The target is dihydrofolate reductase: MNLIVNADKNWGIGKNNELLVHIPNDMKMFRQMTTGKVVVMGRKTLESFPNGMPLPKRTNIVLTHDKDYDAKGAIVVGSKEELLDELEEYKDEDIFIIGGESIYRMMLPYCDTAYVTRTDFAYDADTYFPDLDEMPEWKLVKESEEETYFDIEYQFLVYQK

The starting minibinder is: QKFSPKLLYQLIMLFMFYGEAFTEEELNEQLDKLSKKFGVDKSDVEFFFKKLDDEDFFYFFFR

All structures and binding outcomes here are computed predictions, and none has been measured.

The first mutant carries F60Y in the binder's fourth helix, where phenylalanine only grazes target Y149 and F150. Owing to this change, the modelled complex strengthens, and the mutant becomes the incumbent, the design that later changes build on. Y60 settles against target F150, though binder Y9 loses touch with target L19. Firmer aromatic packing is the likely benefit.

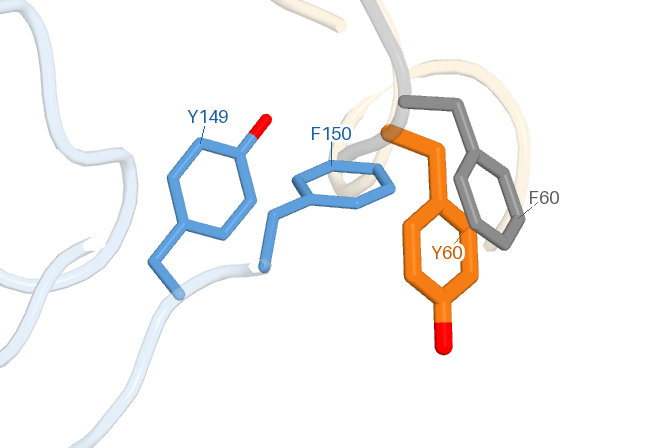
F60Y beside target Y149 and F150, with the old side chain gray, the new one orange and target residues blue. Each close-up shows one of several predicted models, with close polar atoms joined by dashes; the text follows the consensus of the predictions, so the two can differ.

Next come Q1M, Y60E, F62Y and R63Q. Binder Q1 has no lasting partner, while Y60 leans on target F150. In the binder's tail, F62 touches target H22, P24, M27 and Y149, and R63 touches target Y149 and F150 and pairs with D151. In the computational screen, this set is predicted to weaken binding greatly. Y62 reaches only target F150, and the other new residues make no stable contact. The combined loss of packing may be responsible, but no single change can be blamed.

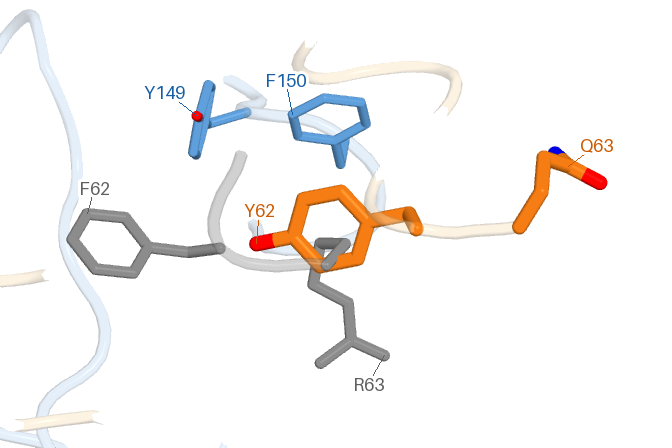
F62Y and R63Q near target Y149 and F150, with the old binder laid onto the new pose.

E20R reverses a charge in the first helix, where glutamate forms a salt bridge with target K57. When binding is evaluated, the change is predicted to hurt. R20 finds no steady partner, probably because its positive charge is unwelcome beside a lysine.

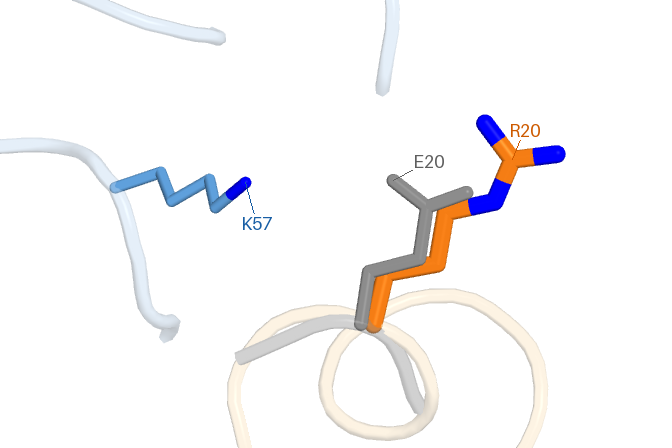
E20R beside target K57.

F17Y adds a hydroxyl to a first-helix ring nestled among target F30, R31, L55 and R58. With this change, the modelled complex weakens. Y17 hydrogen-bonds to the backbone of target M27 but leaves R58, and contacts shift elsewhere. The new bond may not repay the cost of fitting a polar group into a largely greasy pocket.

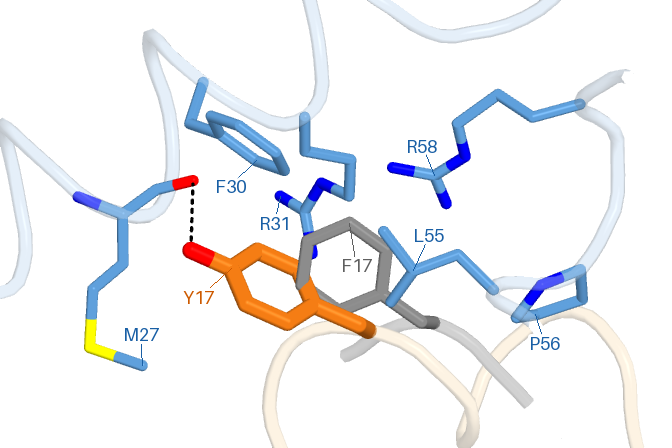
F17Y among target M27, F30, R31, L55, P56 and R58.

E20D shortens the first-helix acid that pairs with target K57. The screen predicts about the same binding, so the incumbent stays. D20 keeps the salt bridge, suggesting that charge matters more than reach here. Binder R63 loses its bridge to target D151 at no evident cost.

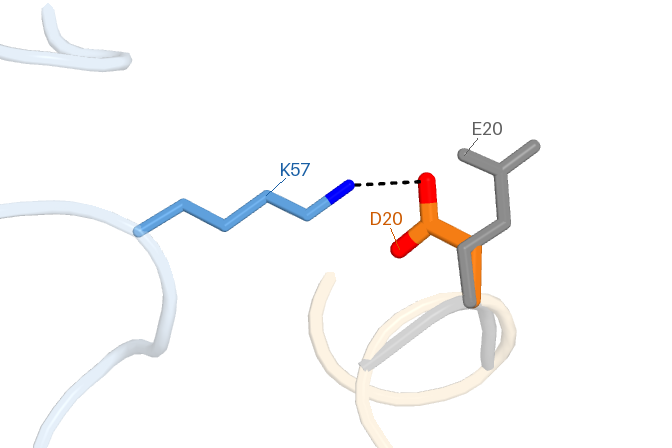
E20D beside target K57.

Q10N shortens a first-helix amide that rests on target S48, F49 and P50 and hydrogen-bonds to the backbones of S48 and N51. Evaluated computationally, it neither helps nor hurts binding appreciably, and it is not kept. N10 retains the bond to target S48 and the packing on P50, which may be all this position needs.

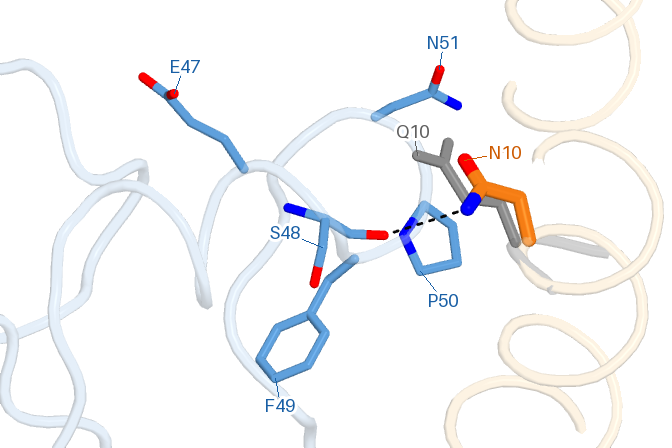
Q10N along target residues E47 to N51.

Another mutant combines M13Q, Y18M, F22Y and K33Y. In the first helix, M13 touches target M27, F49 and P50, while Y18 lies along target P50 and M53 to P56, hydrogen-bonding to the backbones of M53 and P54. Binder loop residue F22 meets target M53, and second-helix K33 skims target N51. Owing to these changes, the predicted complex weakens sharply, and the binder can no longer be placed reliably. Losing the tyrosine's bonds and making position 13 polar are plausible causes, though neither is tested alone.

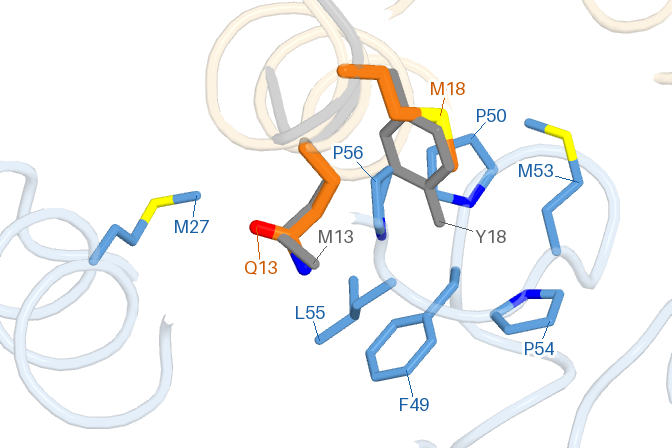
Y18M and M13Q near target M27, F49, P50 and M53 to P56, with the mutant laid onto the earlier pose.

F17M, Y18W, E20D and Q30T arrive together. Binder F17 fills the pocket by target F30, Y18 follows the target's P50 to P56 loop, and E20 pairs with target K57. Second-helix Q30 hydrogen-bonds to target N51 and touches M53. The screen predicts much weaker binding, with no trustworthy arrangement of the pair. Since E20D is tolerated alone, suspicion falls on the other changes, which reshape two well-packed aromatics and remove an amide.

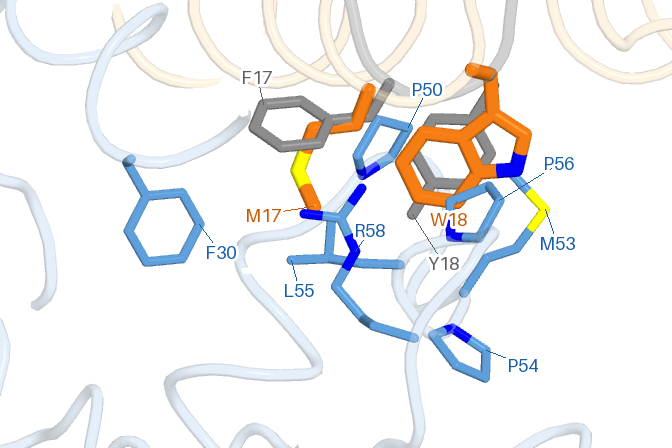
Y18W and F17M near target F30, P50, M53 to P56 and R58, with the mutant laid onto the earlier pose.

K6Q removes a positive charge early in the first helix, where lysine lies against target E18. On evaluation, it is predicted to hurt binding badly. Q6 still touches target E18 and even adds a hydrogen bond, while binder Q10, Y59 and F62 lose packing on target S48, P24 and M27, respectively. Lost attraction to the acid may contribute, but the local contacts do not explain so large a drop.

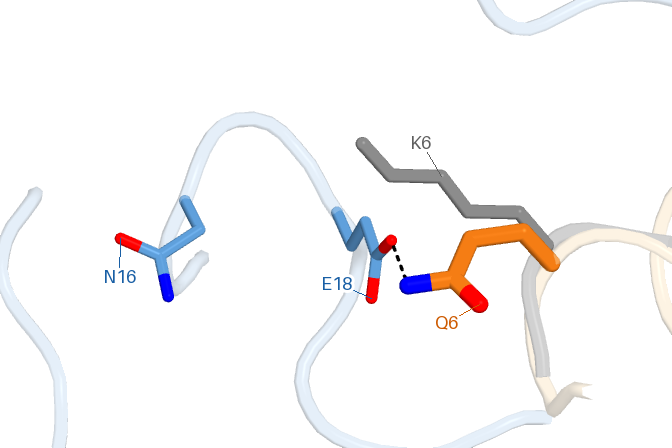
K6Q beside target N16 and E18.

The next set is Q10E, I12T, F17L and K33E. Along the first helix, Q10 bonds to the target backbone at S48 and N51, I12 touches target M27, and F17 sits by target F30 and L55. Binder K33 brushes target N51. With these changes, the modelled complex becomes far weaker, and its geometry is too uncertain to assign contacts. Reduced hydrophobic bulk and new acids near backbone carbonyls could both play a part.

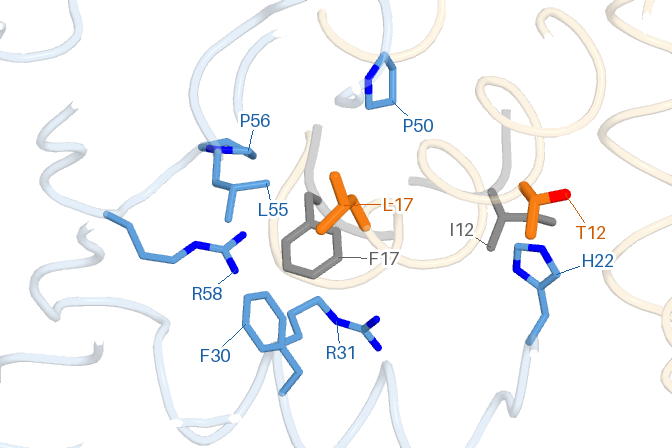
F17L and I12T with target H22, F30, R31, P50, L55, P56 and R58.

L14F, F17L, Q30L and Y60L span three helices. Binder L14 rests on target P50, F17 occupies the target's F30 pocket, Q30 bonds to target N51, and Y60 meets target F150. The screen predicts a large loss of binding and yields no dependable placement. All the new side chains are hydrophobic, which suggests that greasiness cannot replace a matching shape and hydrogen bonds.

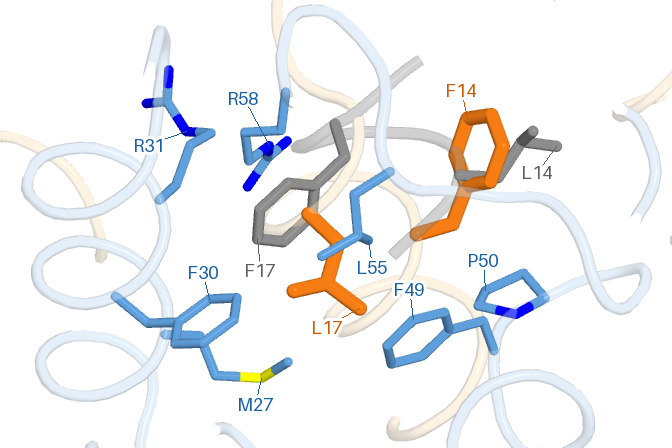
F17L and L14F with target M27, F30, R31, F49, P50, L55 and R58.

M16K, E20V, A21G and Y59F follow. In the first helix, M16 touches target M27, K28 and R31, E20 pairs with target K57, and A21 meets target P56. Fourth-helix Y59 lies on target P24 and Y149. Evaluated as a group, the changes are predicted to hurt binding severely, leaving the pose unresolved. One possible reason is that adding a lysine and removing an acid both work against this positively charged surface.

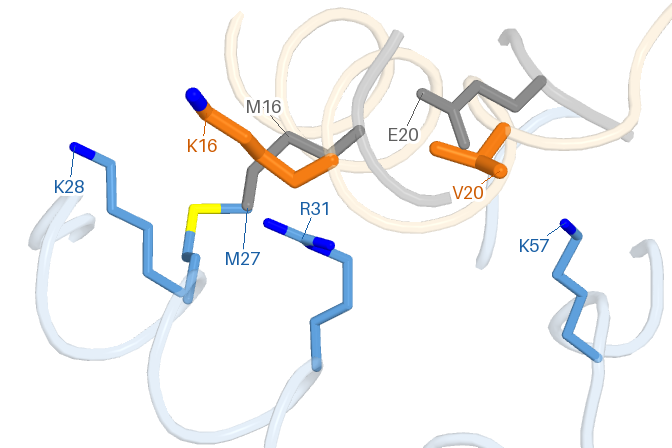
M16K and E20V with target M27, K28, R31 and K57.

Another mutant brings P5R, I12V, E20D and F57E. In the first helix, P5 hardly reaches target E18, I12 rests on target M27, and E20 pairs with target K57. Fourth-helix F57 has no lasting target contact. Owing to these changes, the predicted complex strengthens, and all four join F60Y in the new incumbent. R5 forms a salt bridge with target E18 and hydrogen-bonds to the backbones of L19 and L20. Binder V12 and D20 keep their predecessors' partners, and E57 stays free. The long, charged arginine looks the likeliest source of the gain, although no mutant isolates it.

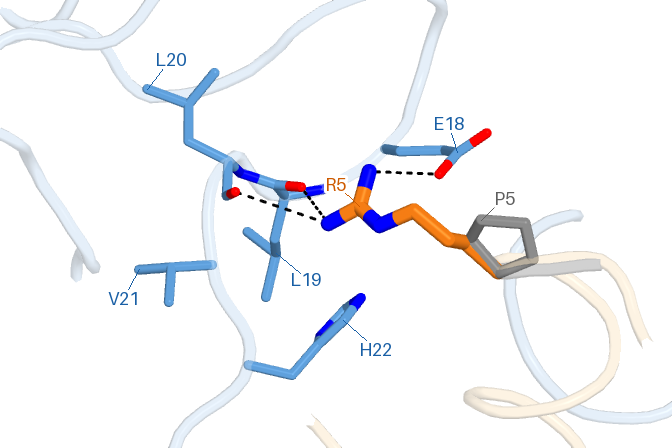
P5R beside target residues E18 to H22.

L34N puts an amide in the second helix, where leucine presses against target N51. The screen predicts far weaker binding. N34 makes only glancing contact, binder Q30 loses its backbone bond to target N51, and binder Q10 stops packing against target S48 and F49. Leucine may help brace the binder's helices against this stretch of the target.

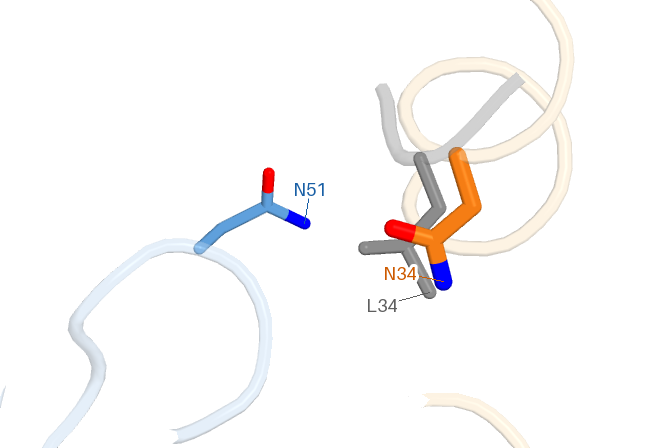
L34N beside target N51.

F17S, Y18R, L34D and F62W alter the binder's contacts with, respectively, the target's F30 pocket, its P50 to P56 loop, its N51, and the patch formed by its H22, P24, M27 and Y149. On evaluation, they are predicted to hurt binding greatly, and no credible pose emerges. Replacing several packing residues with polar or charged ones probably strips away hydrophobic contact, though their separate effects are unknown.

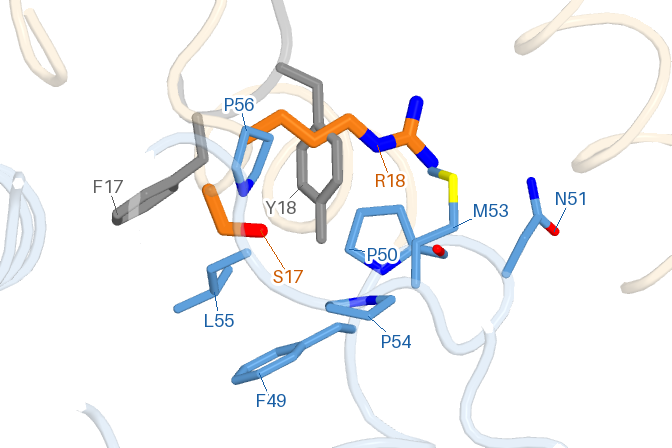
Y18R and F17S near target F49 to N51 and M53 to P56, with the mutant laid onto the earlier pose.

Q10N, F47D, F62Y and R63N come as a set. Binder Q10 touches target S48 to P50, and third-helix F47 has no steady target partner. In the tail, F62 covers target H22, P24, M27 and Y149, and R63 meets target F150. With these changes, the modelled complex holds about as well as before, and the incumbent stays. N10 keeps its bond to target S48, Y62 moves to target F150, and N63 has no stable contact. Meanwhile, binder E57 gains a salt bridge to target K28, the backbone of binder F58 bonds to target Y149, and binder Y59 trades target P24 and Y149 for F150. These new contacts may offset the tail's losses.

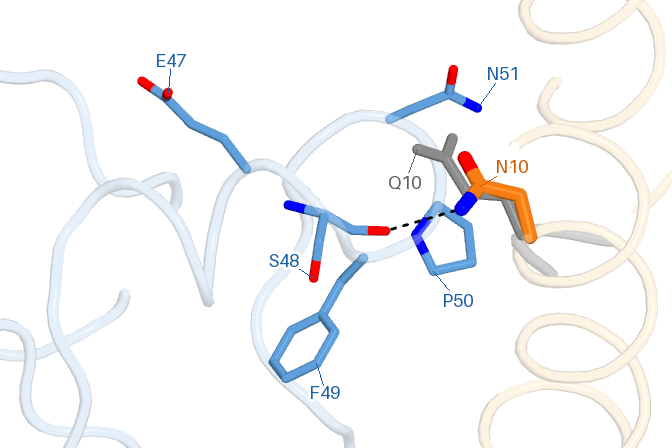
Q10N along target residues E47 to N51.

The best design overall carries P5R, I12V, E20D, F57E and F60Y. It has a confidently modelled interface and is predicted to bind far better than the start.

Its sequence is: QKFSRKLLYQLVMLFMFYGDAFTEEELNEQLDKLSKKFGVDKSDVEFFFKKLDDEDEFYYFFR

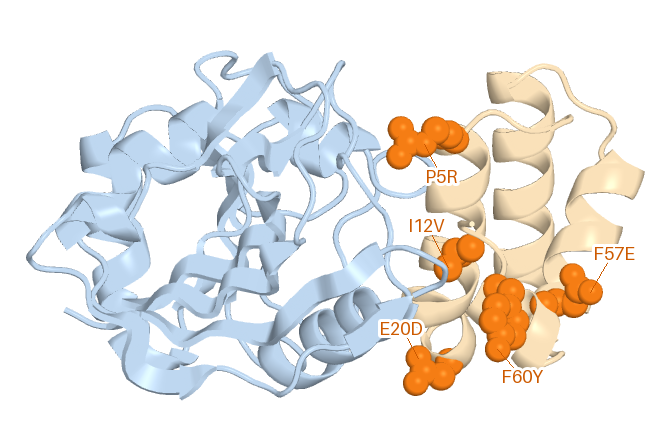
The final complex, with the target pale blue, the binder pale orange and side chains that differ from the start as orange spheres.

For this target, the predictions favor a first helix with a hydrophobic middle and matching charges at either end. Binder F17 suits the pocket of target F30, R31, L55 and R58 better than tyrosine does. Binder Y18 offers both a ring and hydrogen bonds to the target's P50 to P56 loop, and binder V12, M13 and M16 cover target M27, though these positions change only in groups. At the ends, the models favor positive R5 and K6 near target E18, and either acid at position 20 facing target K57. Either amide at position 10 can bond to the backbone of target S48.

Beyond that helix, the predictions favor binder L34 alongside Q30 at target N51, and aromatics at positions 59, 60 and 62 around target Y149 and F150, with some room for the tail to rearrange. They argue against a positive charge at position 20, a neutral amide at 6, a polar replacement at 34, and replacing several well-fitted packing residues at once.